# Editing a minibinder against ribosomal protein bS16

The target is small ribosomal subunit protein bS16 from Planctomycetota.

Target sequence: MAVRIRMKRFGRKHRPFFRICATDARAPRDGRVIEVLGTYDPMIPLTDARVTLNFERVQYWLSVGAQPSEKVKILLKKYGPNGTHLEKQREAVEKLRQMQAARKAAAEHALVLAEQKKAAKKALEEAARAAEAEAAEEASAE

Starting binder: SLEELEALYYIYKDKFMKVLNEYFKKMKRDDLSEEDKAEIVEFYGKKGQALANKIDELSELIDNQ

The predicted pose of the binder on its target:
Amino acid sequence: MAVRIRMKRFGRKHRPFFRICATDARAPRDGRVIEVLGTYDPMIPLTDARVTLNFERVQYWLSVGAQPSEKVKILLKKYGPNGTHLEKQREAVEKLRQMQAARKAAAEHALVLAEQKKAAKKALEEAARAAEAEAAEEASAE
Amino acid sequence: SLEELEALYYIYKDKFMKVLNEYFKKMKRDDLSEEDKAEIVEFYGKKGQALANKIDELSELIDNQ
């Protein structure tokens, strides 16, 4: 089996986010992902916190002859086993964890507010329909 | 709304990262047979792909706003 390690983009345009994947090189370009080995998120403002890699699984695939893409080779040099940026990554990831906790809380709150707004709108529409139905029933009884 | 879609997009990215990290933790065990590893890969592969598909859908909806 010919295996490549490549980055695969989520979605298309405005919110780049990538999986780092072991893939079957014989499959079509959008072919089967064998295993997700990490992520790359260029939207993270802390450069050294953009990459997540599972060193053990990356080392396994390399040991069986998997070929990394040029972009993946760059990430492995910095953040792989014996990477040149591992200490900087550790520090950046800790700072990012605090930032993401606040951002997650804000996102969850926004969804709660949206659901409350939808429920209130639905209740008002149901009350309006009930009032119309009652008025129509009274008119018919006359 | 765009604000609601962006909140969902962030939430599903976080879910994907949590599933991935759980997968990495499960695969670190030394007492796993090859059959056990295959089951873990299959389970988390399906779960991760479902989340990836949802992230792709949300990304496309955001792009079309």

Every structure and outcome here reflects a computed view of the interface, not a laboratory measurement.

## Step 1

Q: Are the binder edits A52->V and D63->E a gain or a loss for binding?

A: Seemingly a large loss, as predicted against the starting binder, which remains the parent sequence. In helix 2, A52 grazes target F10 and R19, and D63 hydrogen-bonds to the backbone of target K13. The variant cannot be placed confidently. The longer glutamate might misalign that bond, but either edit could be responsible.

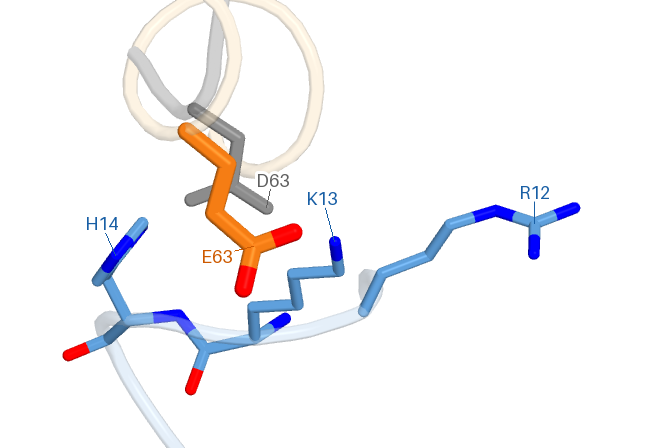
D63->E overlaid on the parent pose near target R12, K13 and H14, with the old side chain gray, the new one orange and target residues blue. Here and below, any dashes link polar atoms that lie close in one sampled model; the text counts only contacts that most of the models share.

## Step 2

Q: What would you expect K13->L and D63->E to do to binding strength?

A: They are predicted to weaken it greatly, so the parent sequence stays. Binder K13, in helix 1, rests against target F17 and forms a salt bridge with target D41. Leucine cannot supply that charge, and no reliable arrangement emerges. D63->E is also a suspect, having appeared in both losses.

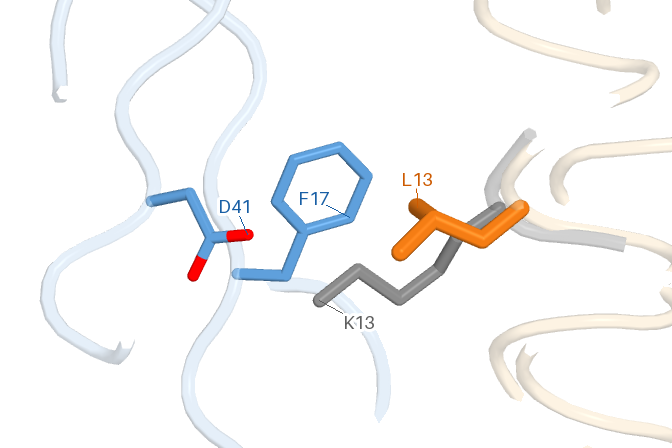
K13->L overlaid on the parent pose beside target F17 and D41.

## Step 3

Q: How do Y23->K and A52->V affect recognition of the target?

A: Predicted recognition improves greatly, and this variant becomes the parent sequence. In helix 1, Y23 touches and hydrogen-bonds to target E35. K23 keeps the contact, forms a salt bridge with that glutamate and hydrogen-bonds to the backbone of target V36. V52 settles against target F10 and R19, which alanine only grazes, and binder V41 gains contact with target E35.

Complementary charge and fuller packing plausibly both help, though neither edit is tested alone. Valine's acceptance here points toward D63->E as the trouble in step 1.

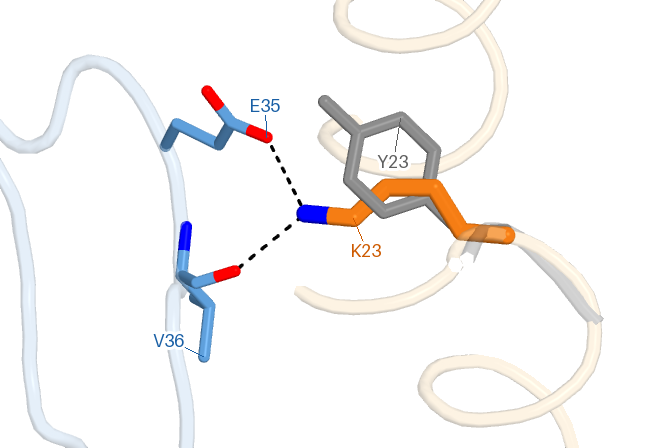
Y23->K beside target E35 and V36.

## Step 4

Q: Does binding rise after K18->Q, L20->S and E34->Y?

A: No, predicted binding falls steeply, and the parent sequence is kept. In helix 1, L20 lies against target V36 and G38, while K18 sits near the like charge of target K104. Binder E34 has no stable contact. The variant's placement is uncertain. Losing leucine's nonpolar cover over the target strand may outweigh any relief of repulsion.

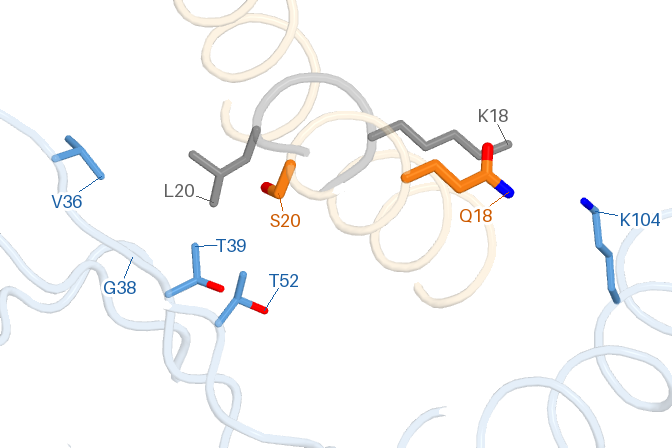
L20->S and K18->Q with target V36, G38 and K104.

## Step 5

Q: Is the variant with F24->E and V52->A a gain or a loss?

A: A large predicted loss, so neither edit is kept. F24, in helix 1, meets target L37 and N54, whereas glutamate reaches only the asparagine. A52 retains target F10 but loses target R19, and binder D56 loses its hydrogen bond to the backbone of target G11. Both edits remove hydrophobic bulk, which probably loosens both helices.

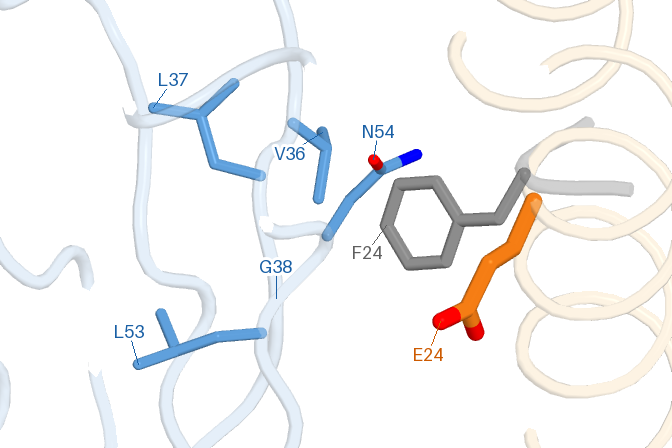
F24->E near target L37 and N54.

## Step 6

Q: What should Y10->W, M17->V and V41->N do to the strength of binding?

A: They are expected to weaken it, and the parent sequence stands. In helix 1, W10 still touches target R103 and K104 but lacks tyrosine's hydrogen bond to the backbone of target Q100. The shorter V17 scarcely reaches target T39, methionine's partner, and binder D14 loses its salt bridge to target K104. New bonds, including one from N41 to the backbone of target I34, apparently do not compensate.

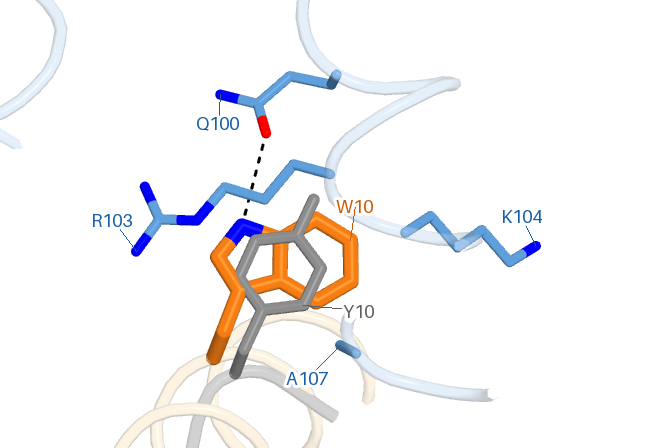
Y10->W among target Q100, R103, K104 and A107.

## Step 7

Q: What is the effect of K13->A, E34->K and V41->I on recognition?

A: Modelled recognition suffers badly, so the parent sequence is unchanged. No dependable complex is found. Alanine cannot reproduce binder K13's salt bridge to target D41, a plausible cause that echoes step 2. The helix 2 edits cannot be judged separately: E34 has no lasting partner, and V41 touches target E35.

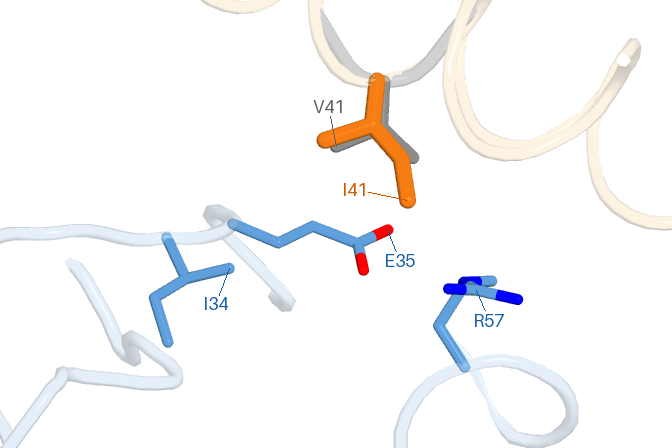
V41->I overlaid on the parent pose near target I34, E35 and R57.

## Step 8

Q: Does binding increase with A7->I, L20->M and Q49->N?

A: No, it is predicted to drop sharply, and the edits are discarded. In the parent sequence, A7 fits against target A107 and L111, L20 covers target V36 and G38, and Q49 hydrogen-bonds to target R19. The variant has no trustworthy placement. Isoleucine may crowd the target helix, methionine may fit the strand less well, or asparagine may fall short of the arginine.

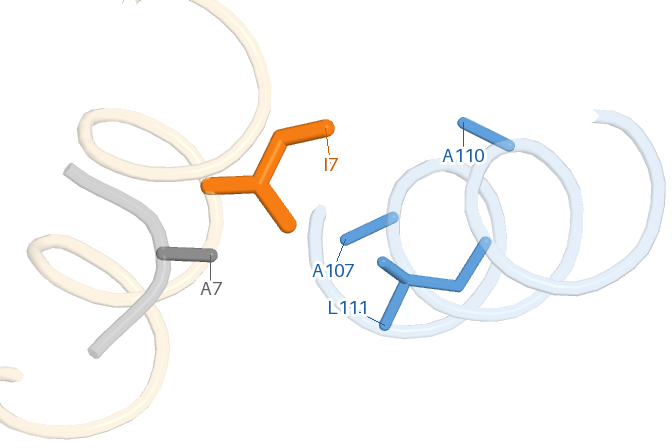
A7->I facing target A107, A110 and L111.

## Step 9

Q: Would you call K13->R with S59->T a gain or a loss?

A: A loss in the prediction, so the parent sequence remains. Binder R13 preserves lysine's contacts with target F17 and D41. In helix 2, S59 nestles against target G11 and R12 and hydrogen-bonds to the latter's backbone, but T59 only brushes this loop. Far away, binder A7 loses target A107 and L111. Either larger side chain might shift the binder enough to cause this.

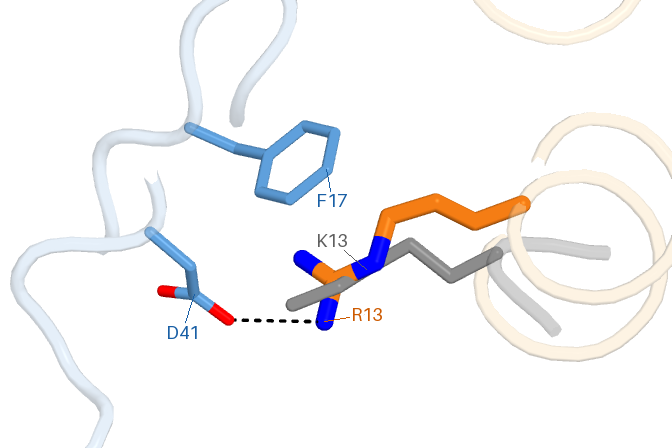
K13->R beside target F17 and D41.

## Step 10

Q: What, if anything, would I11->E and K13->A do to binding strength?

A: They are predicted to weaken it severely, and neither is carried forward. I11, in helix 1, lies against target A107, E108 and L111. The variant's position is unresolved, but glutamate would bring a negative charge to a largely nonpolar patch beside an acid. Alanine again removes the partner of target D41.

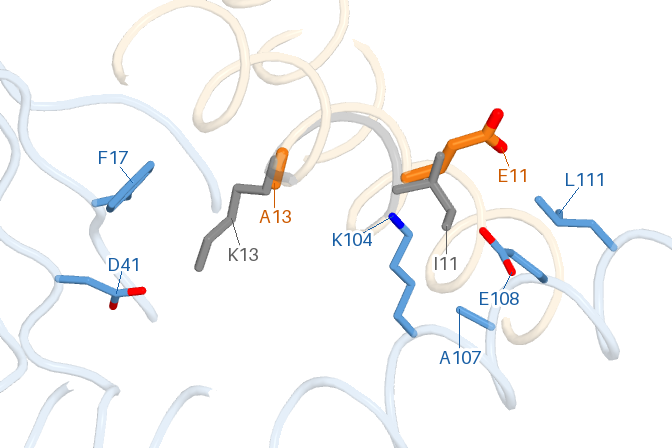
I11->E and K13->A overlaid on the parent pose with target F17, D41, A107, E108 and L111.

## Step 11

Q: How well does the binder recognise the target after M17->E and K23->H?

A: Predicted recognition suffers, so the parent sequence holds. M17 contacts target T39, while E17 lies against target F17, near the like charge of target D41. H23 still touches target E35 but lacks lysine's salt bridge and its bond to the backbone of target V36. Both edits seem to match this acidic surface less well.

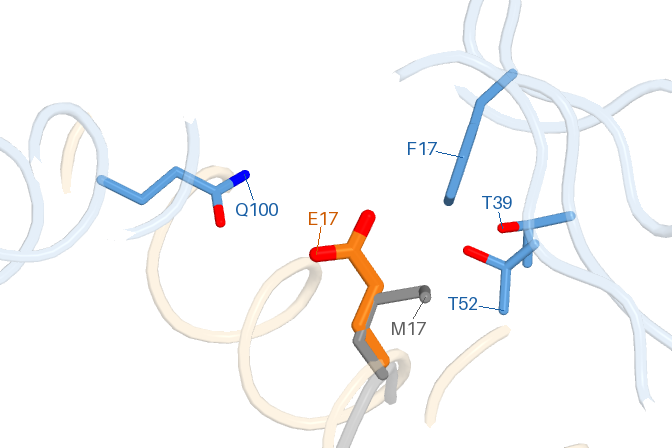
M17->E near target F17 and T39.

## Step 12

Q: Does binding rise with Y9->F, F24->D and M27->L?

A: No, computed binding falls a long way, and the parent sequence stays. D24 gives up phenylalanine's contacts with target L37 and N54 and sits near the negative target E56. L27 loses methionine's contact with target R57, and binder position 9 moves from target R12 to target R15 and F17. As in step 5, replacing the ring with an acid is a likely contributor.

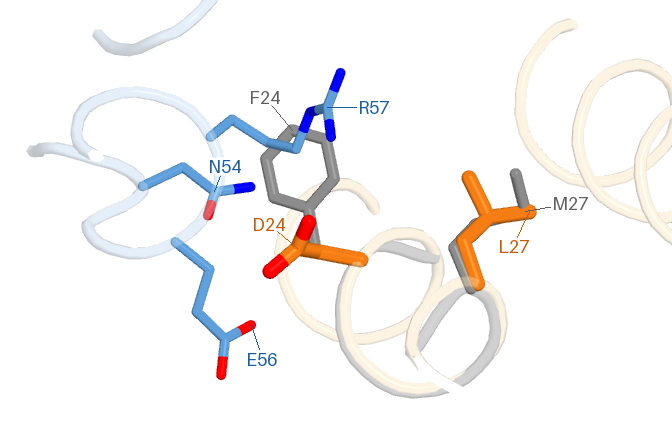
F24->D and M27->L near target N54, E56 and R57, with the old binder overlaid on the new pose.

## Step 13

Q: Do E4->V, N21->Q and V41->I amount to a gain or a loss?

A: A predicted gain, and all three enter the parent sequence. I41 touches target E35 as valine does, and binder I62 gains contact with target R12. However, V4 gives up glutamate's salt bridge to target K118, Q21 loses a faint contact with target T52, and binder I11 leaves target E108. The contacts do not readily explain the improvement. It does suggest that V41->I alone is not the problem in step 7.

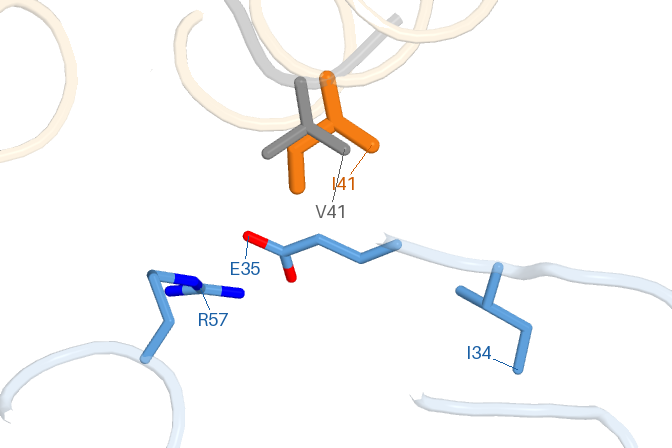
V41->I beside target I34, E35 and R57.

## Step 14

Q: What would you expect of binding after F24->T, V52->E and D63->K?

A: It is expected to be much weaker, so the parent sequence is retained. No convincing arrangement appears. Threonine lacks the ring that covers target L37, and glutamate puts a charge where V52 meets target F10. D63 now forms a salt bridge with target R12, which lysine would tend to repel. Any of these could contribute.

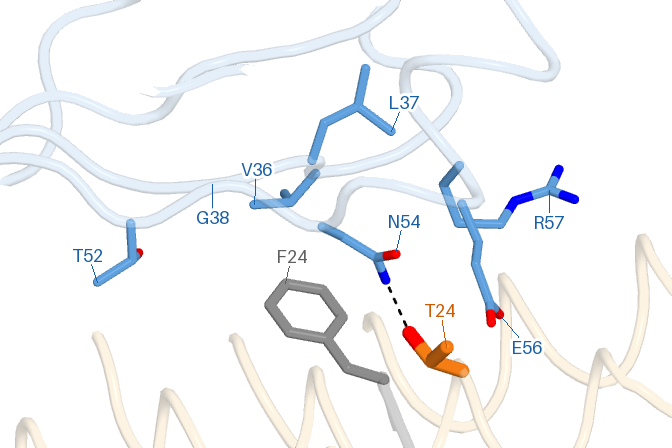
F24->T near target L37, N54 and E56.

## Step 15

Q: What happens to recognition with E6->D, I11->F and S59->W?

A: It deteriorates greatly in the prediction, and the edits are dropped. The binder sits differently: W59 meets target F17 instead of target G11 and R12, and F11 loses isoleucine's contact with target A107. Binder position 6 makes only glancing contacts either way. The two large rings may not fit the original arrangement.

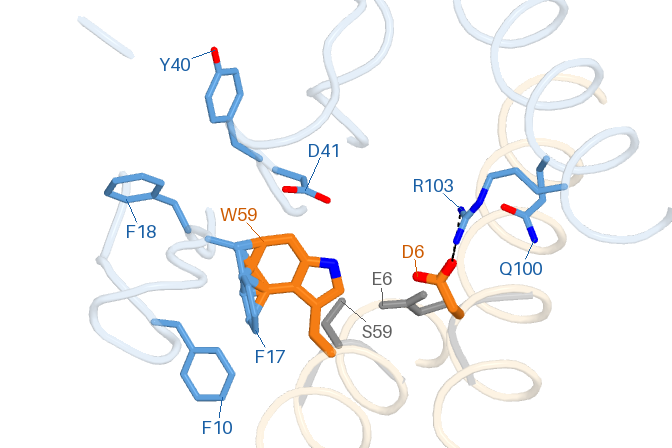
S59->W and E6->D with target F17, Q100 and R103, the old binder overlaid on the new pose.

## Step 16

Q: Does binding go up after E6->Q, L8->K and F16->Y?

A: No, modelled binding drops heavily, leaving the parent sequence in place. F16, in helix 1, rests on target F10 and R19. In the variant's altered pose, Y16 instead meets target T52 and L53, hydrogen-bonding to the latter's backbone. K8 loses leucine's contact with target L111, and Q6 has no stable partner. Added polarity at two packing positions may disfavor the original fit.

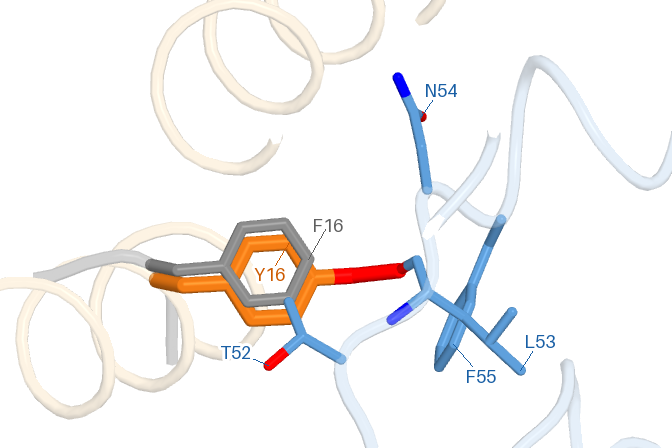
F16->Y near target T52 and L53, with the old binder overlaid on the new pose.

## Step 17

Q: Is I11->Y with I55->S a gain or a loss for binding?

A: A large computed loss, so the parent sequence is kept. S55, in helix 2, still touches target F10, though serine offers less nonpolar surface than isoleucine. Y11 loses target A107, and binder A7, L8 and Y10 also lose contacts with that target helix. As in step 15, a ring at position 11 may push the helices apart.

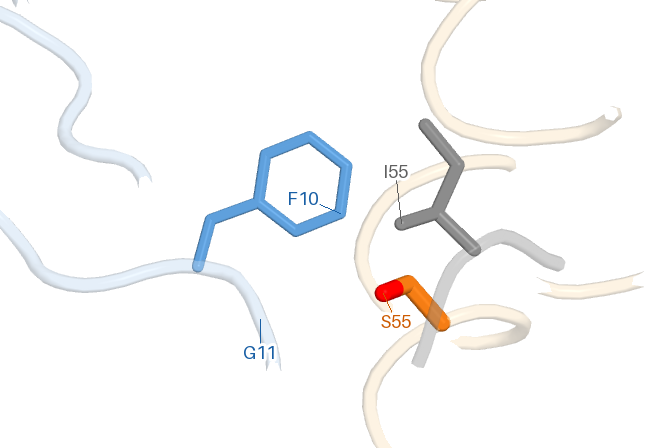
I55->S beside target F10 and G11.

## Step 18

Q: What might A7->Y, F16->M and F24->S do to binding strength?

A: They are predicted to weaken it greatly, and none is adopted. The binder lies in another orientation. Its position 7 moves from target A107 and L111 to target Q100, A101 and K104. M16 meets target T52 instead of target F10 and R19, and S24 has no consistent partner. Crowding at position 7 and the removal of two aromatic anchors are both plausible causes.

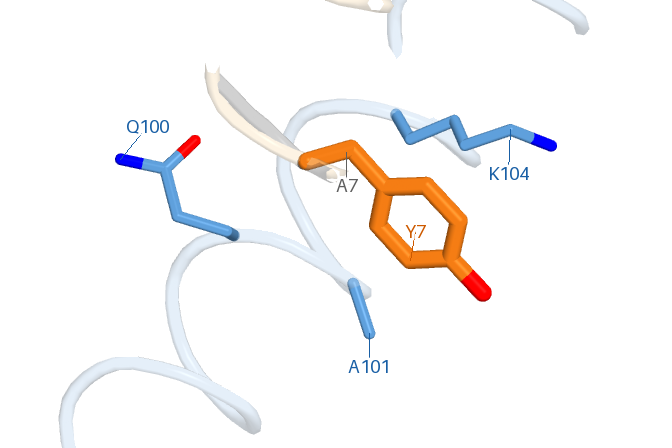
A7->Y near target Q100, A101 and K104, with the old binder overlaid on the new pose.

## Step 19

Q: How do M17->V, I41->R and D56->L affect recognition?

A: Predicted recognition suffers severely, and the parent sequence stands. The variant cannot be positioned reliably. Valine may again fall short of target T39, and leucine cannot make D56's hydrogen bond to the backbone of target G11. Arginine could pair with target E35, but might also be repelled by the nearby target R57.

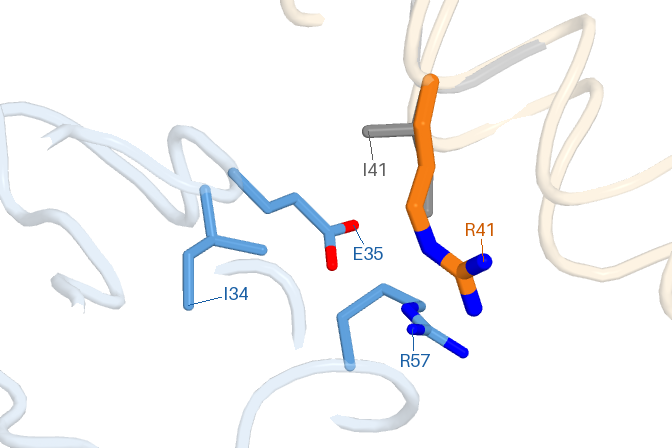
I41->R overlaid on the parent pose near target I34, E35 and R57.

## What this target wants from a binder

The best design comes from step 13 and carries E4->V, N21->Q, Y23->K, V41->I and A52->V. It is predicted to be far better than the start, with a confidently modelled interface.

Final binder: SLEVLEALYYIYKDKFMKVLQEKFKKMKRDDLSEEDKAEIIEFYGKKGQALVNKIDELSELIDNQ

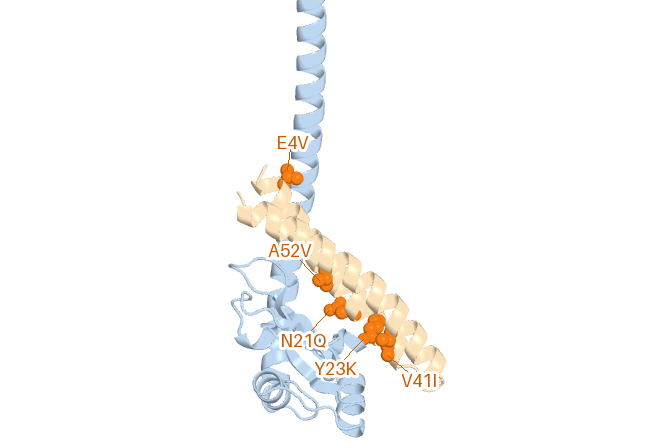
The whole final complex, with the target pale blue, the binder pale orange and side chains that differ from the start as orange spheres.

Because the edits always come in groups, each preference is an inference. Along binder helix 1, the predictions favor a small A7 and aliphatic L8 and I11 against the target helix around A107 and L111. They favor hydrophobic F16, M17, L20 and F24 across the target strands, and lysines at binder positions 13 and 23 opposite target D41 and E35.

Along helix 2, they favor a branched nonpolar residue at position 41, with V52 and I55 against target F10. Short polar side chains at binder D56, S59 and D63 hydrogen-bond to the backbone of the target loop from G11 to K13.

The predictions disfavor variants that enlarge binder positions 7 or 59, put a ring or an acid at 11, remove the charge at 13, or replace F16, L20, F24 or D63. Even conservative edits appear in losing variants, so side-chain length and shape seem to matter alongside charge.